# Designing a minibinder against a RelE/StbE toxin

A tyrosine near the target's C-terminus stands out at this site, with side chains from several binder helices gathered around it. The target is a type II toxin-antitoxin system mRNA interferase toxin of the RelE/StbE family, from a Patescibacteria bacterium.

Target sequence: MSYKLYLTRRVHKDLRSIPKDTKKHINKAISNLHGNPLPHNSKKIQNIDDYYRIRIRNYRIIYHFKKQIVTITIVKIQHRKDVYKNFP

Starting minibinder, 91 residues: MNEKKAEKIVSELVDKGKDPYDIQEAIRDLANELPNVKERFKFVFKFLDKAKKELEKKGDKKNAKKVEKLIKAIKKKEKKNPEKYWTYFQQ

Predicted starting complex, target first:
């Protein structure tokens, strides 16, 4: 079964600042979500419904996945250090 | 509740020379098993302090200092809004 995959405007901006080699790994991981929305390296984010995180190198891919609507939305891509530096 | 497990994991990661960010992420993942945000941050600070002390005992001053900086950065954000920061922190 294949899930519909959406990238937000924020994610297109996030990708521009990521080195080309790392970006290839991130894009591959995002593409694989079509067939497997909950890979072994994904974890559910507590206290917020239907949000998950994948770890790729020093980056984290934050995505929404809801089986009932057969969709995956990539919400943001951030560096692992961002949670210690930037808190909106 | 899983304090013995946390002590073992911290000691193992310190012994393996893991980056302080890896140590913190392991502690954070264990803390998610606790029922509320206040207890989760309390657990995080307790075991990061333990990691810092173990690094100091091994003479690894560089990584001990990195852990101390992480503790300070987390405390500053947690004071602003603990509930909201926990959701962001685990990303």
């Amino acid at each position: 079964m294949s899930y519909k995959l959406y990238l937000t405007r924020r994610v297109h901006k996030d990708l521009r600042s990521i080195p080309k080699d790392t970006k290839k790994h991130i894009n591959k991981a995002i593409s694989n979500l079509h067939g497997n929305p909950l890979p072994h390296n994904s974890k559910k984010i507590q206290n917020i419904d239907d949000y998950y995180r994948i770890r790729i190198r020093n980056y984290r891919i934050i995505y929404h996945f809801k089986k009932q609507i057969v969709t995956i939305t990539i919400v943001k891509i951030q560096h692992r250090k961002d949670v210690y530096k930037n808190f909106p | 509740m899983n304090e013995k497990k946390a002590e073992k994991i911290v000691s193992e990661l310190v012994d393996k020379g893991k980056d302080p960010y890896d140590i913190q992420e392991a502690i954070r993942d264990l803390a998610n098993e606790l029922p509320n945000v206040k207890e989760r941050f309390k657990f995080v600070f307790k075991f990061l302090d333990k990691a810092k002390k173990e690094l100091e005992k091994k003479g690894d001053k560089k990584n001990a200092k990195k852990v101390e900086k992480l503790i300070k950065a987390i405390k500053k954000k947690e004071k602003k809004n603990p509930e909201k920061y926990w959701t962001y922190f685990q990303q």

All structures and binding verdicts here are computed predictions, untested by experiment.

That tyrosine, target Y84, meets binder Y21, Q24, L70, I74, K77 and F89. Nearby, target F87 lies against binder helices 4 and 5, while acidic residues on binder helix 2 face target K43, R55, R60 and R80. Each trial makes one swap in the current lead, the best design so far, and is judged against it. Only improvements carry forward.

## Trial 1: Q91→L

The binder's terminal Q91 rests against target I62 and hydrogen-bonds to target K76 and Q78. The predicted verdict on Q91→L is an impaired binder.

Leucine touches target I45, R53 and I62 and makes a backbone hydrogen bond to target R60, but the glutamine's bonds are gone. The added nonpolar contact apparently cannot replace them.

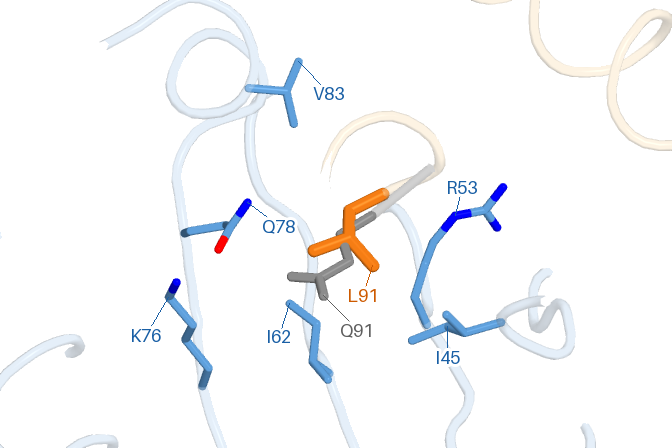
Q91→L, with the old side chain in gray, the new one in orange, and target I45, R53, I62, K76, Q78 and V83 in blue. Each close-up shows one of several predicted models, with close polar atoms joined by dashes; the description keeps to bonds found in a majority of the models.

## Trial 2: T87→I

Binder T87, on helix 5, leans against target I48. The takeaway for T87→I is that predicted binding improves, and the swap joins the current lead.

Isoleucine reaches target N47 as well as I48, and binder R40 gains a hydrogen bond to N47. A larger, more hydrophobic branched side chain probably fits this target loop more closely.

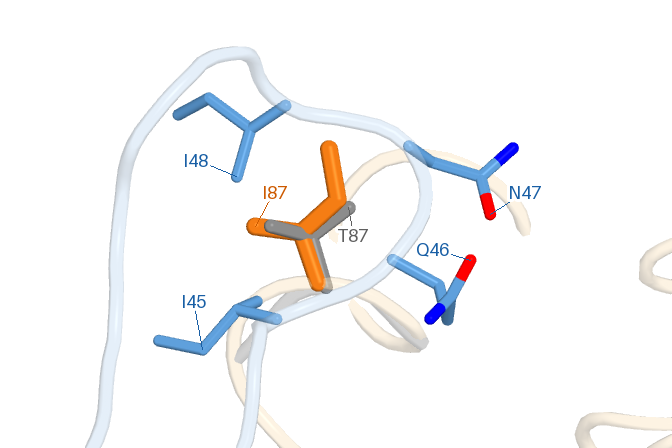
T87→I beside target I45, Q46, N47 and I48.

## Trial 3: E25→H

Binder E25, on helix 2, forms salt bridges with target R55, R60 and R80. Introduced into the current lead, E25→H is a major setback for predicted binding.

The variant has no reliable bound arrangement, so its contacts cannot be read. Histidine is usually neutral, and the likely cost is leaving the arginine cluster without its central countercharge.

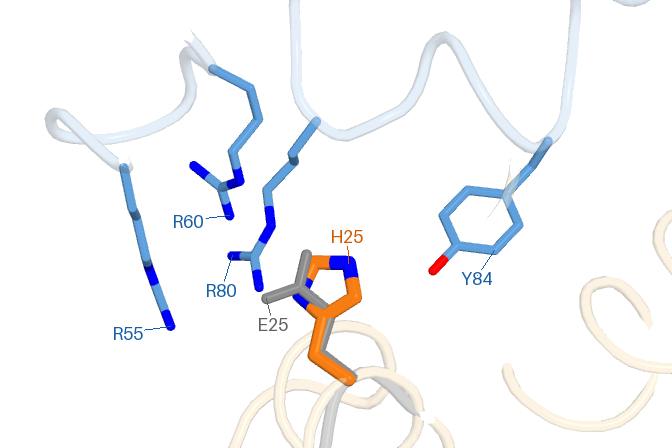
E25→H laid onto the earlier design's pose, with target R55, R60, R80 and Y84.

## Trial 4: R28→F

Binder R28, on helix 2, holds its positive charge close to that of target R53. The R28→F variant shows a loss in predicted affinity.

Phenylalanine finds no stable partner. Binder D29 gains a salt bridge to target R53, but binder Q24, K77 and N81 lose packing against target Y84, K85 and F87, respectively. Relieving an apparent repulsion may not be worth those shifts.

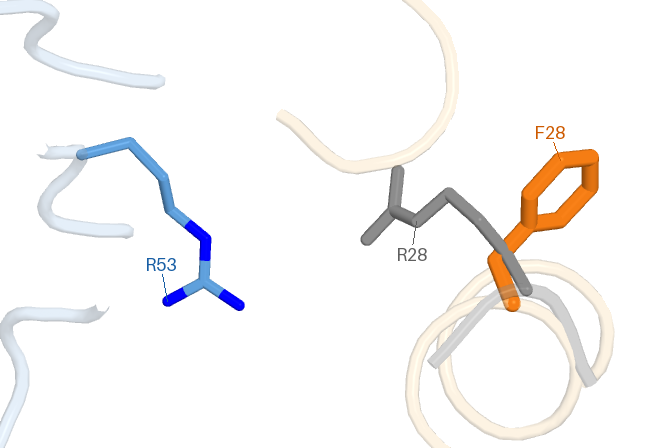
R28→F near target R53.

## Trial 5: E33→Q

Binder E33, on helix 2, has no lasting contact with the target. Against this toxin, E33→Q is computed to be favorable, and the current lead now carries T87→I + E33→Q.

Glutamine makes no lasting contact either. The swap removes a negative charge, but the contacts do not explain the gain.

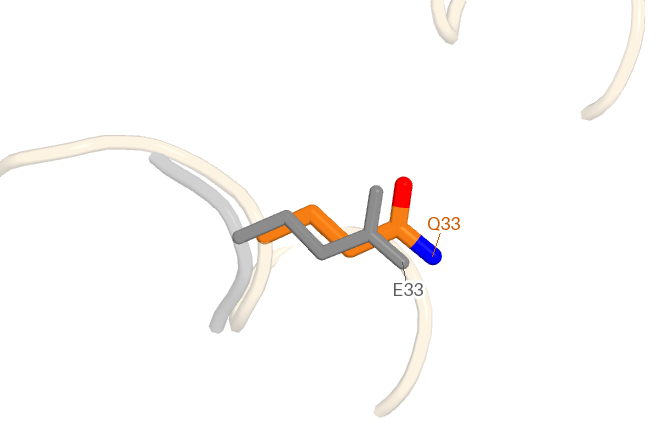
E33→Q, with no target residue close enough to draw.

## Trial 6: L70→M

Binder L70, on helix 4, lines the pocket around target Y84. For L70→M, the modelled verdict is a weaker binder.

Methionine still meets the tyrosine, but binder F89 shifts from it to target V83, and binder K80 loses a hydrogen bond to the backbone of target F87. Branched leucine may shape the pocket better than flexible methionine does.

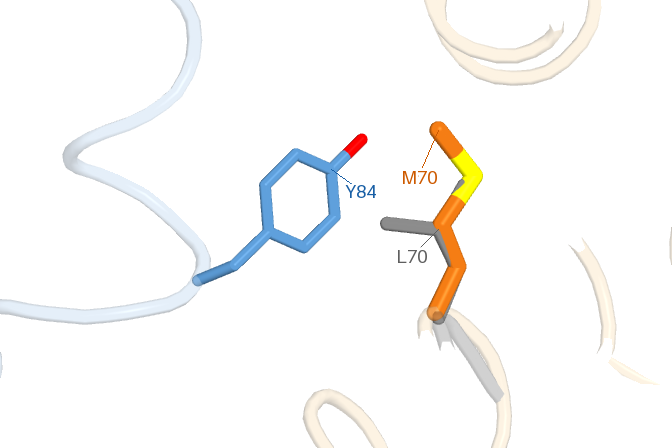
L70→M beside target Y84.

## Trial 7: K77→M

Binder K77, on helix 4, lies along target Y84, K85 and F87 and hydrogen-bonds to the Y84 backbone. The takeaway for K77→M is that predicted binding deteriorates sharply.

Methionine touches target V83, Y84 and F87 but cannot donate that bond. The salt bridge from binder E25 to target R80 also disappears. Lysine's polar tip seems to supply something that nonpolar contact alone cannot.

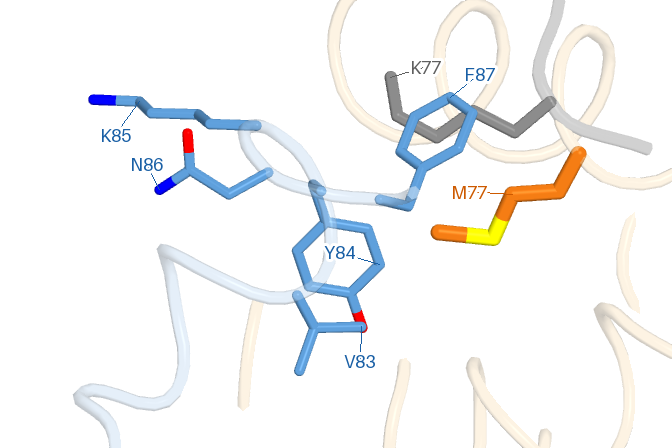
K77→M among target V83, Y84, K85, N86 and F87.

## Trial 8: Q24→N

Binder Q24, on helix 2, both touches and hydrogen-bonds to target Y84. In this binder, Q24→N is a setback for modelled binding.

The shorter asparagine preserves both interactions, although binder K80 loses its bond to the backbone of target F87. The local contacts offer no clear reason for the decline.

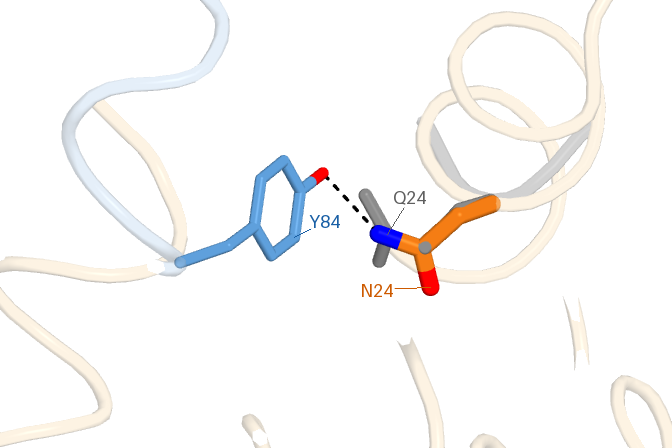
Q24→N beside target Y84.

## Trial 9: F89→L

Binder F89, on helix 5, sits against target Y84. The F89→L variant brings a gain in predicted affinity, making the current lead T87→I + E33→Q + F89→L.

Leucine keeps the tyrosine contact and may fit the space more comfortably. The gain comes despite lost hydrogen bonds from binder Q24 to target Y84, and from binder K80 and Y88 to the backbones of target F87 and D82. Losing the K80 bond is therefore unlikely to explain earlier declines by itself.

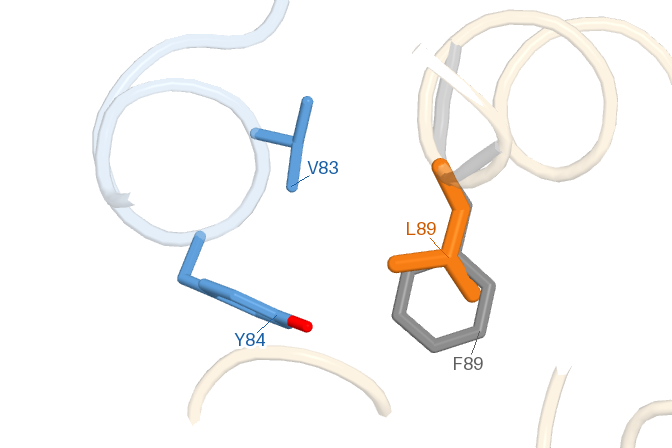
F89→L with target V83 and Y84.

## Trial 10: K77→M

With L89 in place, binder K77 still bonds to the backbone of target Y84 and touches target Y84, K85 and F87. In this setting, K77→M is predicted to be strongly unfavorable.

Methionine again keeps nonpolar contact without the backbone bond. This time, hydrogen bonds from binder Y85 to target V83 and from binder Q91 to target Q78 also vanish. The secondary losses differ from trial 7, which points to the missing lysine tip as the shared cause.

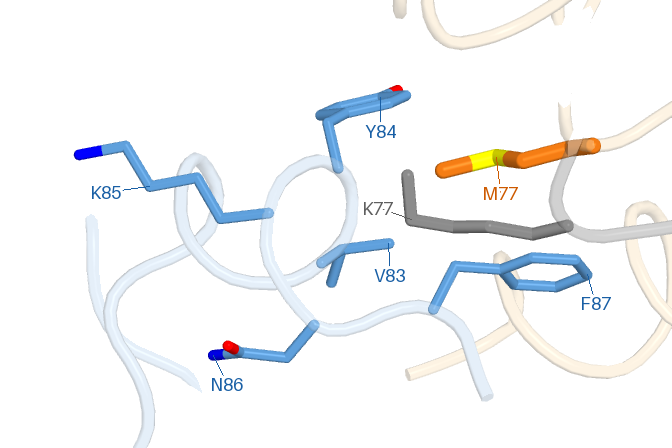
K77→M with target V83, Y84, K85, N86 and F87.

## Trial 11: D15→K

Binder D15, on helix 1, has no consistent target partner. The computed verdict on D15→K is an impaired binder.

Lysine finds no partner either. Among other shifts, binder R40 loses its bond to target N47. Extra positive charge may be unwelcome opposite such a basic site, though no direct contact accounts for the result.

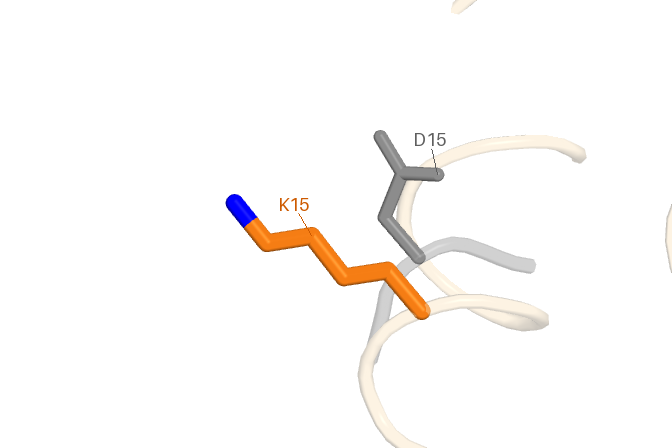
D15→K, with no target residue near enough to show.

## Trial 12: K80→I

Binder K80, at the end of helix 4, rests on target F87. The takeaway for K80→I is that predicted binding holds roughly steady, so the current lead keeps lysine.

Isoleucine touches the same ring. This position seems to need only a hydrocarbon surface, which either side chain offers.

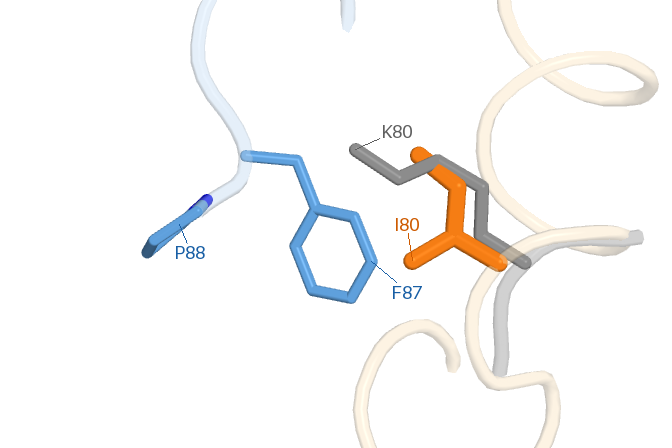
K80→I beside target F87 and P88.

## Trial 13: N32→K

Binder N32, on helix 2, touches target Q46. Introduced here, N32→K is an essentially neutral change for predicted binding and is not carried forward.

Lysine keeps the contact and adds a backbone hydrogen bond to target Q46, which also gains a bond from binder W86. Such bonds may do little more than replace those made with water.

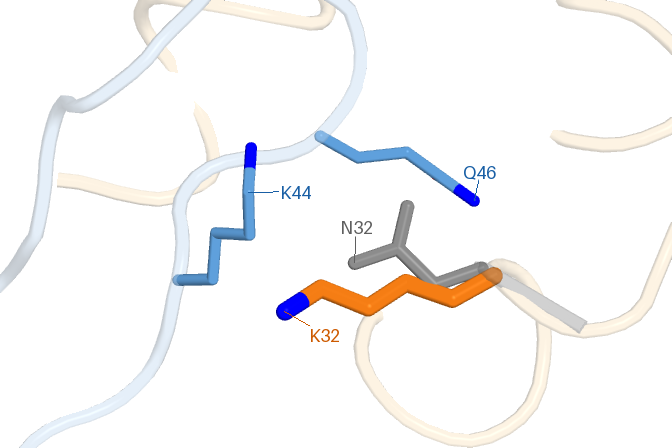
N32→K near target K44 and Q46.

## Trial 14: Y85→A

Binder Y85, on helix 5, hydrogen-bonds to the backbone of target V83 and lies against target F87. The Y85→A variant shows a large loss in predicted affinity.

Alanine still touches F87, but the bond is gone. Binder Y88 also loses its contact with target V83 and its bond to the backbone of target N86. The long tyrosine probably holds the target's C-terminal stretch in place for neighboring binder residues.

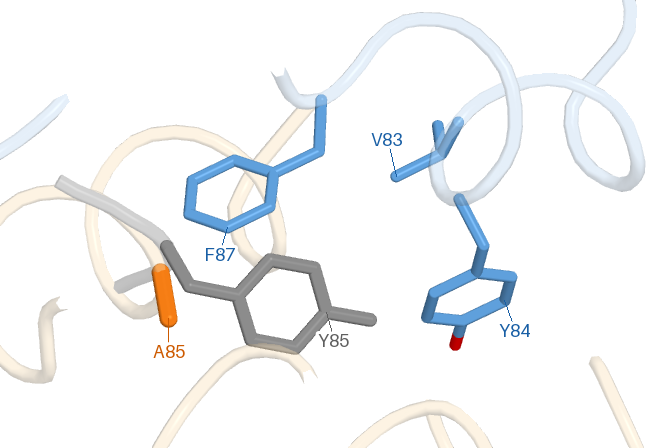
Y85→A with target V83, Y84 and F87.

## Trial 15: K84→P

Binder K84, on helix 5, also flanks target F87. Against this target, K84→P is modelled as strongly unfavorable.

Proline retains that contact, but binder K80 leaves the ring and binder E25 loses its salt bridge to target R80. Proline restricts the backbone and lacks an amide hydrogen, so it plausibly distorts this contact-rich helix.

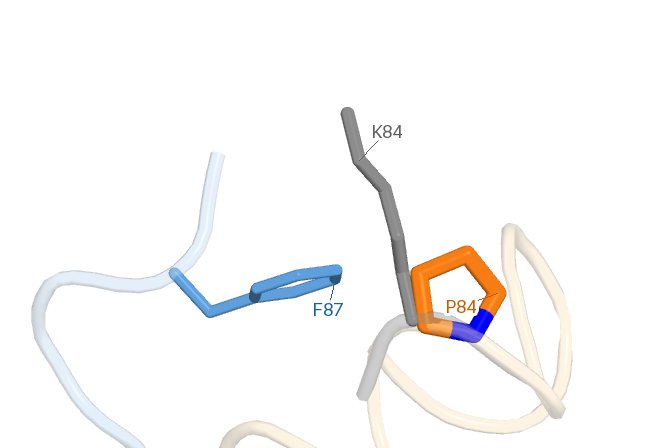
K84→P beside target F87.

## Trial 16: K77→R

Binder K77 runs past target Y84, K85 and F87, with its tip bonded to the Y84 backbone. For K77→R, the predicted verdict is a roughly equivalent binder, and lysine stays.

Arginine preserves these contacts and adds a bond to the backbone of target K85. Together with the methionine trials, this suggests that the position needs a long, positively charged hydrogen-bond donor.

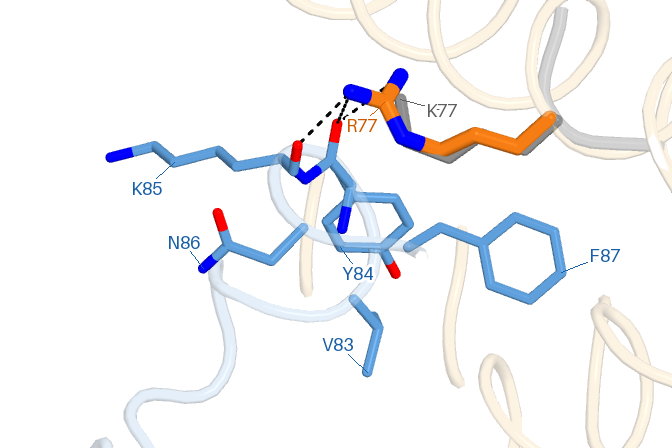
K77→R among target V83, Y84, K85, N86 and F87.

## Trial 17: R40→E

Binder R40, on helix 3, hydrogen-bonds to target N47. The takeaway for R40→E is that modelled binding deteriorates severely.

No dependable placement on the target emerges. The starting design docks without this bond, so its loss is probably only part of the cause. The charge reversal may also unsettle the binder itself.

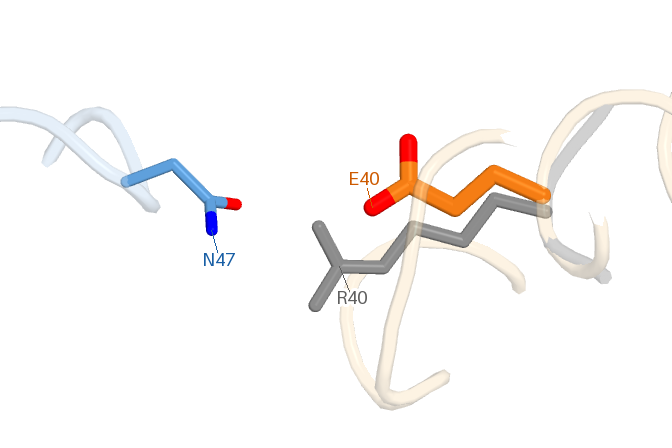
R40→E laid onto the earlier design's pose, with target N47.

## Trial 18: I87→A

Binder I87, carried since trial 2, covers target N47 and I48. In the current lead, I87→A is a major setback for predicted binding.

Alanine only grazes N47. Binder R40 loses its bond to that residue, and binder Q90 loses its contact with target I45 and its bond to the backbone of target Q46. The order of alanine, then threonine, then isoleucine suggests that bulk here helps seat the whole target loop.

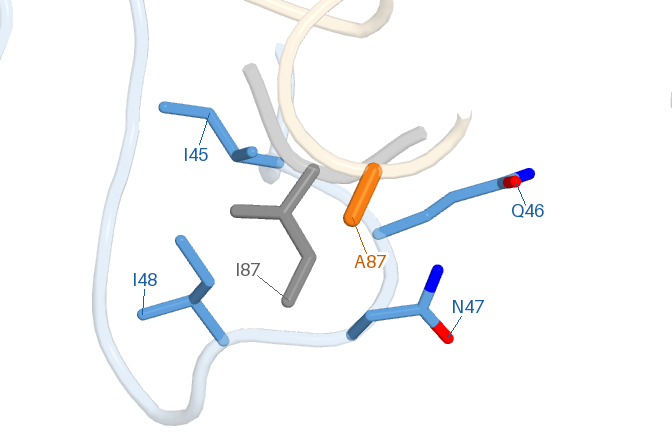
I87→A beside target I45, Q46, N47 and I48.

## Trial 19: Y88→W

Binder Y88, on helix 5, nestles among target V83, N86, F87 and P88 and bonds to the N86 backbone. The Y88→W variant shows a loss in predicted affinity.

Tryptophan keeps those contacts and adds a bond to the V83 backbone. However, binder R40 and I87 disengage from target N47, and binder Q90 loses its bond to target Q46. The larger ring may fit locally at the expense of the neighboring loop.

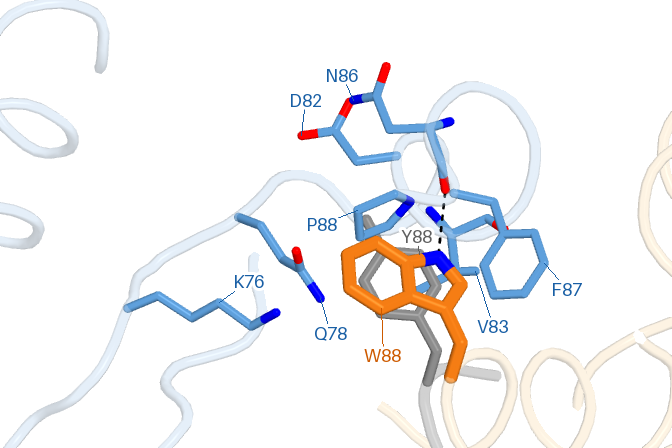
Y88→W with target K76, Q78, D82, V83, N86, F87 and P88.

## The resulting design

The best design overall is the one from trial 9, T87→I + E33→Q + F89→L. It is predicted to bind far better than the starting design, and its interface is modelled with confidence.

Final sequence: MNEKKAEKIVSELVDKGKDPYDIQEAIRDLANQLPNVKERFKFVFKFLDKAKKELEKKGDKKNAKKVEKLIKAIKKKEKKNPEKYWIYLQQ

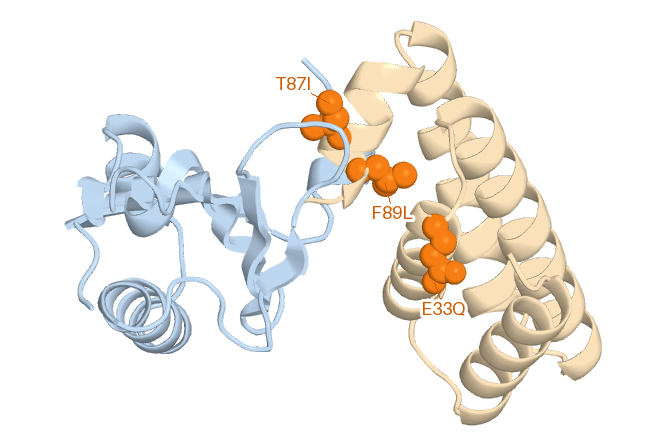
The whole final complex, with the target in pale blue, the binder in pale orange, and side chains that differ from the start as orange spheres.

## What this target wants from a binder

The predictions favor an acidic side chain at binder position 25, facing target R55, R60 and R80, with binder D22 and D29 forming salt bridges alongside.

Around target Y84 and F87, they favor close packing combined with hydrogen bonds to the target's backbone. On the binder, that means lysine or arginine at 77, tyrosine at 85 and 88, leucine at 70 and 89, and glutamine at 24. Position 80 accepts either lysine or isoleucine.

Along the target loop from I45 to I48, they favor a bulky hydrophobic residue such as isoleucine at binder position 87, supported by arginine at 40. Glutamine at binder position 91 suits target K76 and Q78. Away from the interface, binder Q33 and D15 are preferred for reasons the contacts leave open.

The predictions weigh most heavily against removing the charge at binder position 25, reversing it at 40, losing the donor at 77, shrinking 85 or 87 to alanine, and placing proline at 84. They also caution against adding a local contact at the cost of established ones elsewhere.